# Reshaping a helical minibinder against Bombyx phospholipase A2

The starting design was a 63-residue minibinder that laid two helices and a C-terminal loop against phospholipase A2 from Bombyx. All structures and effects described here are model predictions, with no experimental test behind them.

Target sequence: MFRHLFCLIVLIAVQTNKAAEIRIDPDIFGFQSAIYETNFVFPGTMWCGAGHVAESYEDLGSEWETDMCCREHDHCTDLIPAGETKHGLTNDCFYARLSCECDEKFRLCLKNANTDISHTVGMTYFDTIGTKCYRKDYPVVGCQMYGGMFMPICLEYEFDKKSKQIYQWFDVKGYSE

Starting binder sequence: MIDDETLTEEEFKEMLREAPVFYKLKTSDDEESQRLFEASKPEYEIYRILFLRYIEENGIRLF

Backbone model:
Amino acid sequence: MFRHLFCLIVLIAVQTNKAAEIRIDPDIFGFQSAIYETNFVFPGTMWCGAGHVAESYEDLGSEWETDMCCREHDHCTDLIPAGETKHGLTNDCFYARLSCECDEKFRLCLKNANTDISHTVGMTYFDTIGTKCYRKDYPVVGCQMYGGMFMPICLEYEFDKKSKQIYQWFDVKGYSE
Amino acid sequence: MIDDETLTEEEFKEMLREAPVFYKLKTSDDEESQRLFEASKPEYEIYRILFLRYIEENGIRLF
């Protein structure tokens, strides 16, 4: 049923001058190593997944540019695990949610790595899943500008700068923002 | 969209392969890339919904 998305993009790319610009290396999608029981690791990486398969901090997969970004993101200690409450915030998702600083560093790191796998990871985390982050800031009273590919997200917040700062949930930028 | 649908494992893998292509179309400045992106976006959103269902139902942890 949903294979026509793949067929549509590939067919159009072959019929246009885009074939070389949008081709991906098919070797990065060796999926036998990508799913172990319930823990997924993105192809060619040791750190891009829930947990990691690396044996030491210095251990990196063949996709080392992306893997370095995931390694740093995995070392974020400022997080709220699935189902837990911290700072008066309850994470009701089935995955952990991180500080806005950790997520923004990750987004920029993946964009700078600029590989097919870094864009796969980035699109999956920031647009397909579309998480929220938290930080301490002035209370939000509105939104000046909206963006978002699939769901509206706030790109520019309005703050009550007369009140003390509090922990709140914020939208995370889409990967291409 | 069909409420009781879920992805197969092959469709899950296909979603991962399509992501960088979709990104490259979105970030290219030319009119043809933007047209292809807009044409593909509704189907990608259906895939997104089923992808989230697949990972939740199968207990797959991505991050």

The binder's first helix brought Pro20, Phe22, Tyr23 and Lys24 up to the target helix carrying Asp116, His119, Thr120 and Met123. Its second helix ran past target Thr128, Ile129 and the loop bearing Met149 and Phe150, while its tail tucked Phe63 among target Phe42, Val121, Tyr125 and Ile129. Both helices also touched the target's N-terminal segment. Each round was compared with the parent, meaning the best design up to that point.

## Round 1: L16E

L16E was predicted to weaken binding. In the binder's first helix, Leu16 had packed against target Phe31, Phe40 and Thr120. The glutamate lay instead against target Gln32 and Ile35, and the whole pose shifted. A carboxylate was probably a poor match for that largely aromatic patch, and the starting design remained the parent.

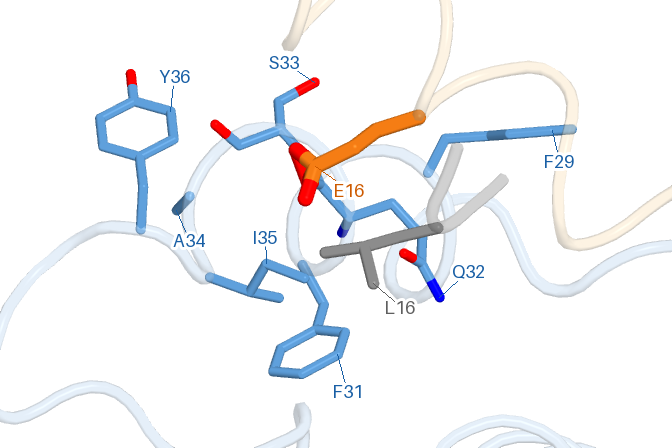
L16E near target Phe31, Gln32 and Ile35, with the old side chain in gray, the new one in orange and target residues in blue. Dashes in these pictures mark polar contacts in a single prediction; the text counts only contacts that most of the models share.

## Round 2: E14R+Y23N

Together, E14R+Y23N were computed to be strongly unfavorable. Both sites lay in the binder's first helix, where Glu14 had touched target Phe6 and Tyr23 had spanned target His119, Met123, Tyr175 and Ser176. The variant could not be placed reliably. Losing the broad aromatic ring was a plausible cause, though the charge reversal could also have contributed.

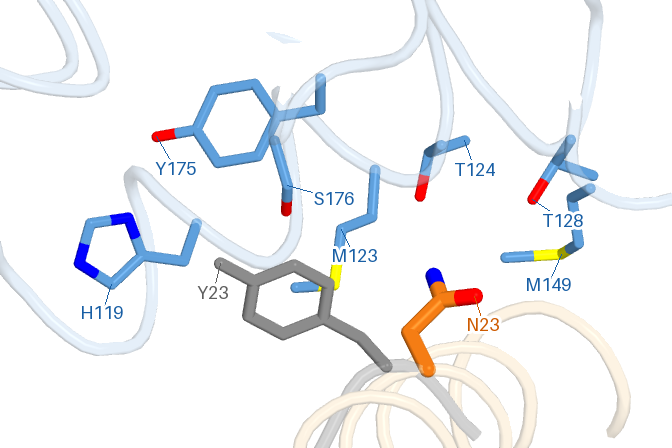
Y23N with target His119, Met123, Tyr175 and Ser176.

## Round 3: Y23Q+K24Y

Y23Q+K24Y was predicted to weaken binding sharply. Besides removing the ring at binder position 23, it replaced Lys24, which had packed on target Ile22, hydrogen-bonded to the backbone of target Arg23 and formed a salt bridge with target Asp116. Tyrosine could not supply that charge. No trustworthy pose emerged, and the two losses could not be separated.

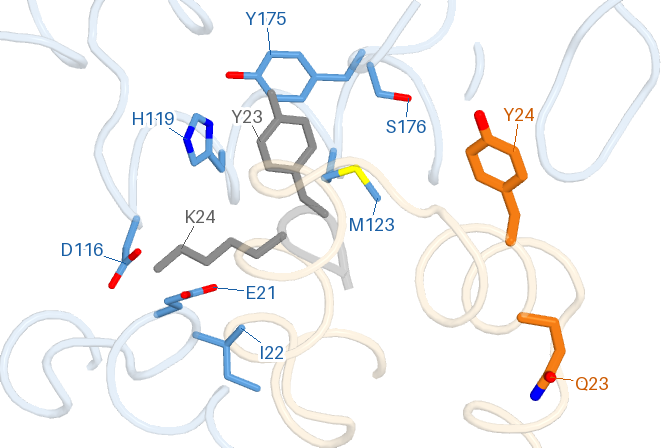
Y23Q+K24Y laid onto the parent's pose, near target Ile22, Asp116, His119 and Tyr175.

## Round 4: F51L+L62F

The pair F51L+L62F was computed to be highly unfavorable. Phe51, in the binder's second helix, had covered target Thr124 and Thr128, but leucine reached only Thr128. In the tail, Leu62 had rested on target Phe40, whereas phenylalanine met target Phe42, Gly49, Thr124 and Ile129.

Binder Phe63 gained a backbone hydrogen bond to target Gly49 but left Ile129, and binder Arg61 lost its backbone bond to target Phe40. The larger ring may have displaced the tail, although the smaller residue at 51 could equally have been costly.

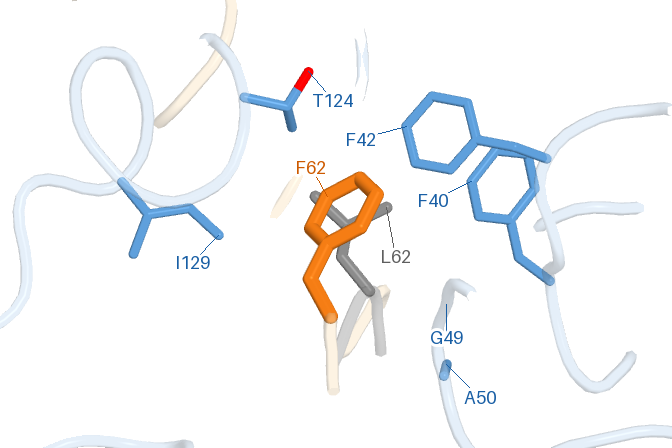
L62F among target Phe40, Phe42, Gly49, Thr124 and Ile129.

## Round 5: N58L

On its own, N58L was predicted to weaken binding severely. Asn58, at the end of the binder's second helix, had made no consistent target contact, yet the variant had no reliable pose. The contacts did not explain this; the asparagine may have helped terminate the helix and direct the tail.

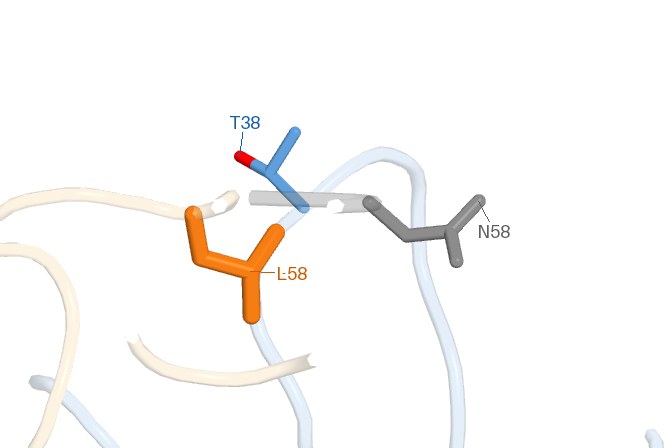
N58L superimposed on the parent's pose, beside target Thr38.

## Round 6: Y23R+L52I

Y23R+L52I was computed to be very unfavorable. Arginine replaced the binder's ring against target His119 and Met123, while a β-branched isoleucine, less suited to a helix, replaced the leucine that had packed on target Ile129. The binder's placement became uncertain, and either substitution might have been responsible.

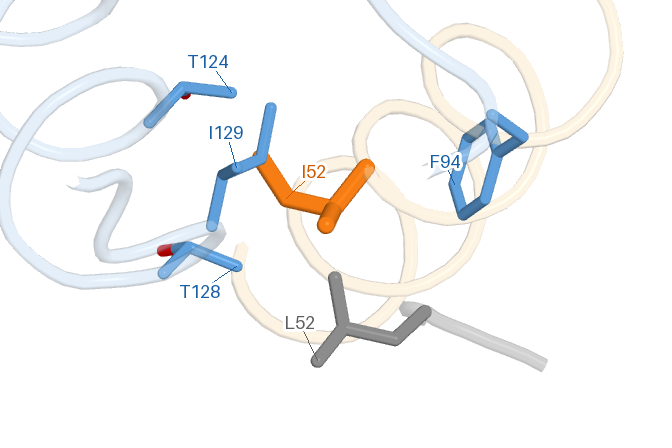
L52I laid onto the parent's pose, with target Phe94, Thr128 and Ile129.

## Round 7: F22L

F22L was predicted to strengthen binding. Phe22, in the binder's first helix, had packed on target Met123 and Met149, and the leucine contacted target Ile9 and Phe150 instead. Binder Glu18 picked up target Val10, while some contacts elsewhere lapsed, including the hydrogen bond from binder Lys26 to target Ser176. A smaller, more flexible hydrophobic group may have fitted better beside the Phe150 loop. This variant became the parent.

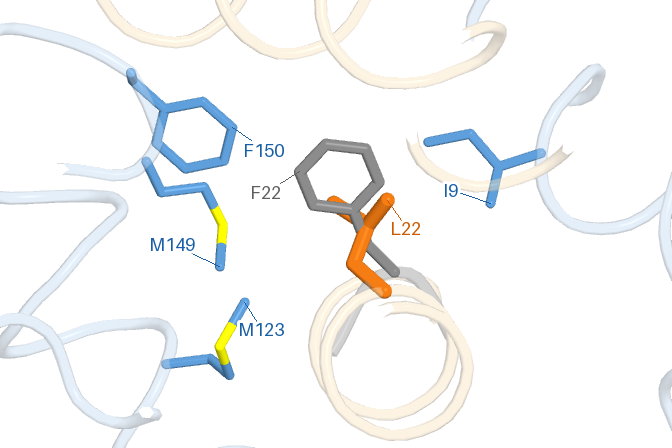
F22L with target Ile9, Met123, Met149 and Phe150.

## Round 8: Y23G

A large weakening of binding was predicted for Y23G. Glycine only grazed target Met123, Met149 and Ser176, giving up the tyrosine's packing on His119 and Tyr175. This round isolated binder position 23 and showed that removing its side chain was enough for a heavy predicted loss. Glycine may also have loosened the helix, but the poor results with asparagine, glutamine and arginine were consistent with a need for the ring itself.

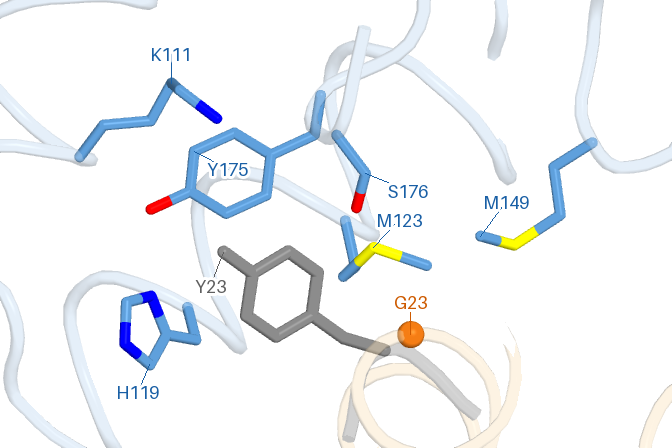
Y23G facing target His119, Met123, Tyr175 and Ser176.

## Round 9: A19R+N58D

A19R+N58D was computed to be markedly unfavorable. Ala19, in the binder's first helix, had packed against target Met123, while Asn58 had no regular partner on the target. The variant yielded no dependable pose. A long, charged arginine might have been hard to bury there, but position 58 had already proved sensitive alone, so the blame could not be assigned.

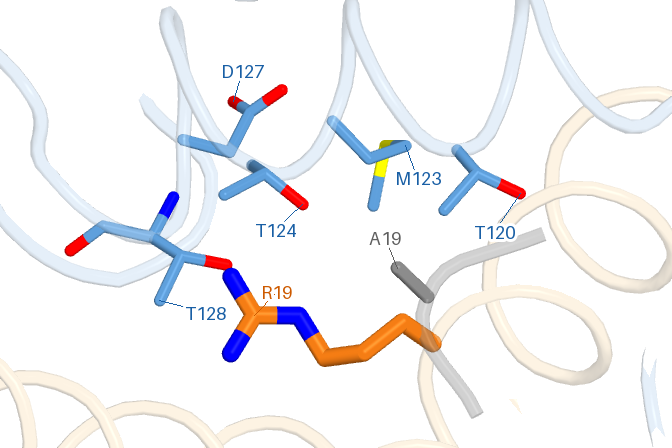
A19R placed on the parent's pose, near target Thr120, Met123, Thr124 and Asp127.

## Round 10: E45K

The charge reversal E45K was computed to be favorable. Both glutamate and lysine packed on target Phe150 from the binder's second helix. Binder Val21 gained target Ile22, while binder Lys41 lost its hydrogen bond to the backbone of target Met149. These shifts did not clearly explain the gain, though lysine's longer aliphatic stem and positive charge may have suited the aromatic ring. E45K joined F22L in the parent.

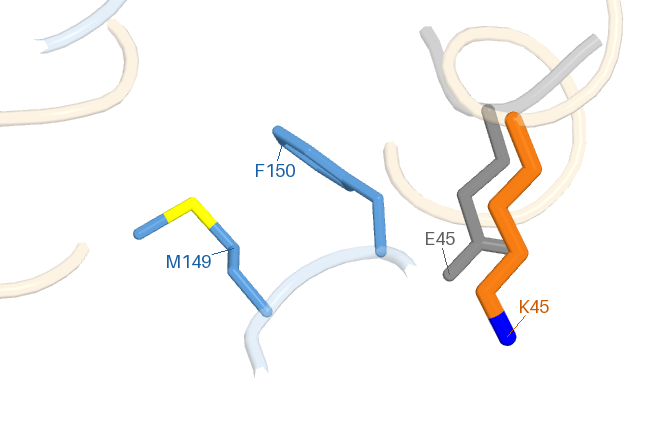
E45K beside target Met149 and Phe150.

## Round 11: G59P

G59P was predicted to weaken binding greatly. Gly59, in the loop just after the binder's second helix, had only brushed target Thr38, and with proline the pose could no longer be defined. Glycine can adopt backbone angles that proline cannot, so the turn leading into the tail was probably disrupted.

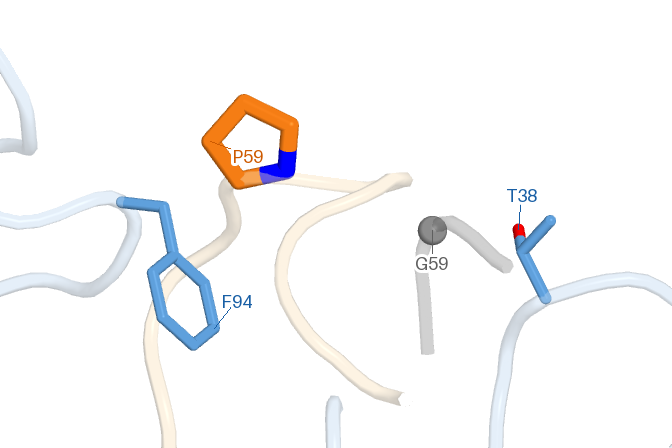
G59P laid onto the parent's pose, with target Thr38 and Phe94.

## Round 12: L52P

For L52P, the computed effect was strongly unfavorable. Binder Leu52 had packed on target Ile129, and the proline variant had no credible pose. Proline offers less hydrophobic reach and lacks a backbone NH, so it may have both lost the contact and distorted this interface stretch of the second helix.

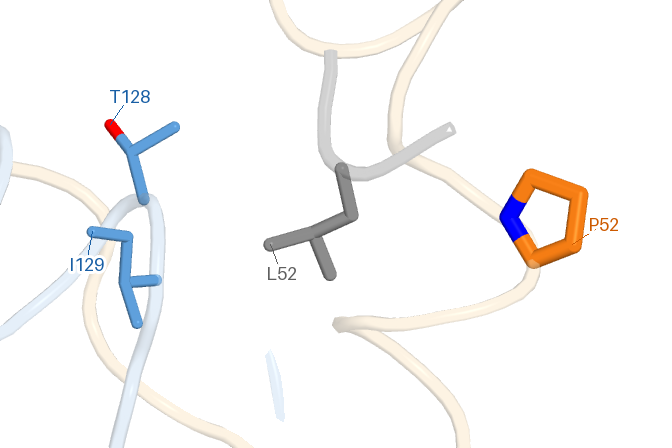
L52P superimposed on the parent's pose, next to target Thr128 and Ile129.

## Round 13: E32D

E32D was predicted to leave binding about the same. Glu32, early in the binder's second helix, had touched target Thr16, and the shorter aspartate kept no lasting contact. Binder Leu36 and Glu43 gained contacts with target Ala13 and Leu5, while binder Val21 left target Ile22. The Thr16 contact seemed dispensable, and the parent was kept.

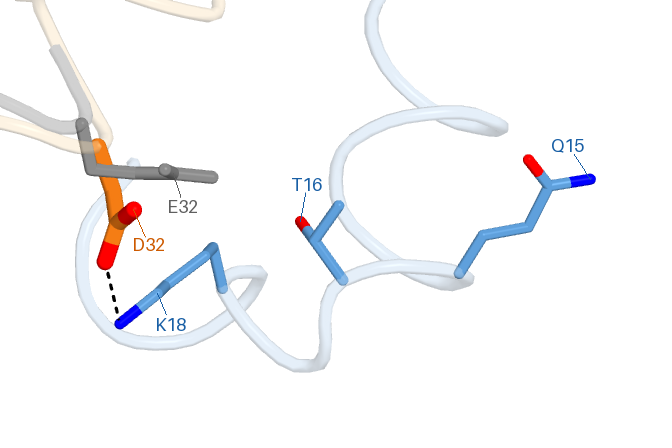
E32D near target Gln15, Thr16 and Lys18.

## Round 14: K41H+Y47R

K41H+Y47R, both in the binder's second helix, was predicted to strengthen binding. Lys41 had by then been only skimming target Met149 and Phe150, whereas histidine packed on both and restored the hydrogen bond to the Met149 backbone. Tyr47 had packed on target Phe2, Leu5 and Phe6 and hydrogen-bonded to the Phe2 backbone, but arginine made only glancing contact with Phe6.

Binder Pro20, Leu22 and Tyr44 also gained packing on target His119, Phe150 and Thr128, respectively. A closer fit around the Phe150 loop may have outweighed the N-terminal contacts, though neither substitution was tested alone. Both were carried forward.

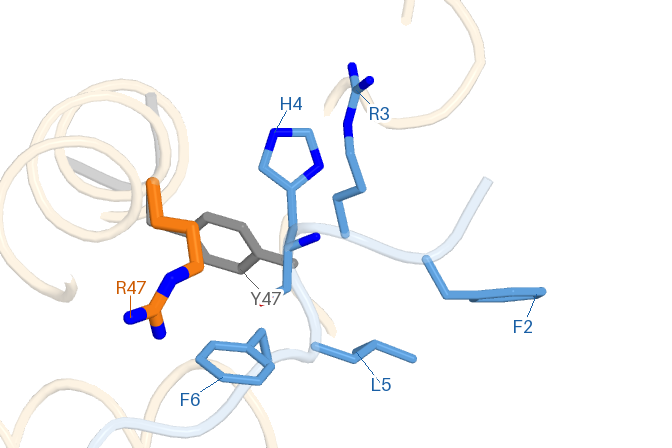
Y47R with target Phe2, Leu5 and Phe6.

## Round 15: A19L+I49P

A19L+I49P was computed to be roughly neutral. Binder Ala19 had only lightly touched the target, and leucine packed on target Met123, Thr124 and Phe150. Neither isoleucine nor proline at position 49, in the second helix, held a steady contact. Binder Pro20 lost target His119, and binder His41 lost its bond to the target Met149 backbone, so gains and losses may have cancelled. The parent stayed unchanged.

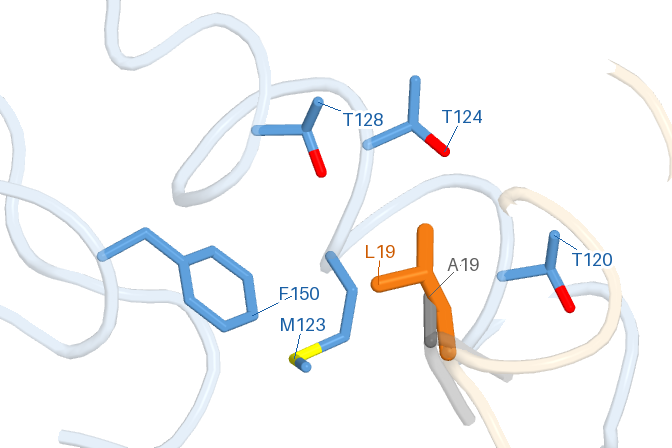
A19L against target Met123, Thr124 and Phe150.

## Round 16: R17I+R47K

R17I+R47K was predicted to weaken binding substantially. In the binder's first helix, Arg17 had packed on target Phe29, and isoleucine met Phe31 instead. Lys47 packed on target Phe2, where arginine had only brushed Phe6, and binder Tyr44 lost its packing on target Thr128. These modest changes did not account for so large an effect or single out either substitution.

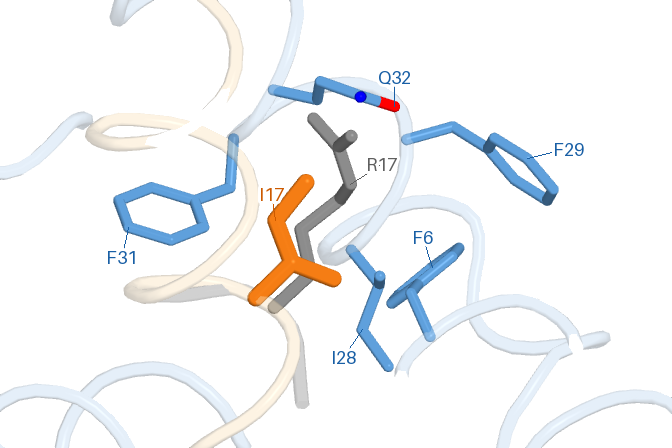
R17I near target Phe29, Phe31 and Gln32.

## Round 17: K13Y+I49P

The combination K13Y+I49P was computed to be favorable. Lys13, in the binder's first helix, had packed on target Gln32 and Ile35, whereas tyrosine hydrogen-bonded to the backbone of target Ala34. Binder Pro49 again made no consistent contact. The new bond offered a plausible explanation, but neither substitution was isolated, and an indirect effect of the proline remained possible. Both were retained.

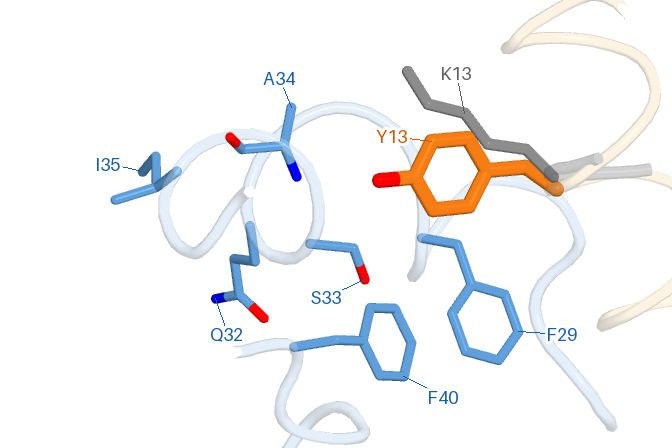
K13Y with target Gln32, Ala34 and Ile35.

## The resulting design

The best design carried K13Y+F22L+K41H+E45K+Y47R+I49P. It was predicted to bind far more strongly than the starting design, with a confidently modelled interface.

Final binder sequence: MIDDETLTEEEFYEMLREAPVLYKLKTSDDEESQRLFEASHPEYKIRRPLFLRYIEENGIRLF

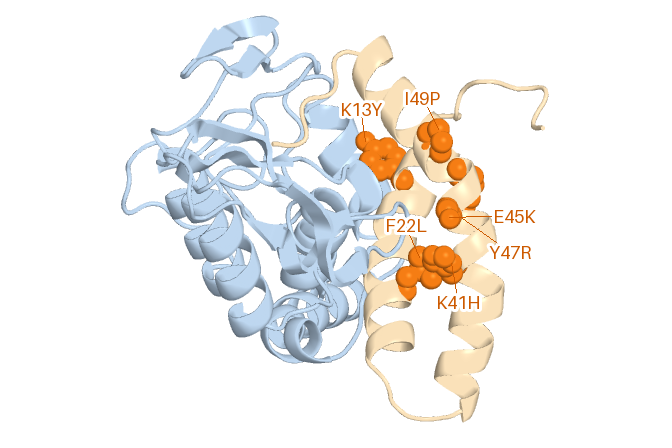
The final complex, with the target in pale blue, the binder in pale orange and side chains that differ from the start as orange spheres.

## What this target wants from a binder

The predictions favored a largely hydrophobic grip on the target helix from His119 to Ile129 and on the Met149–Phe150 loop. The clearest preferences were for tyrosine at binder position 23, against target His119, Met123 and Tyr175, and a nonpolar residue such as leucine at 16, against target Phe40. Around target Phe150, they favored binder Leu22 and Lys45. His41 and Tyr13, each hydrogen-bonded to target backbone, also belonged to favorable variants, though only within pairs.

The modelled interface kept binder Lys24 paired with target Asp116, Tyr44 and Arg48 hydrogen-bonded around target Thr128, and hydrophobic Phe51, Leu52, Leu62 and Phe63 against the surface from Thr124 and Ile129 to Phe40 and Phe42. Not all of these were tested individually. Steady contact with the target's extreme N terminus appeared unnecessary.

The predictions argued against glutamate at binder position 16, removing the ring at 23, and proline at 52 or 59, although proline was tolerated at the noncontacting position 49. They also favored leaving Asn58 and Gly59 alone, since these residues scarcely touched the target yet probably shaped the turn that delivered the tail to it.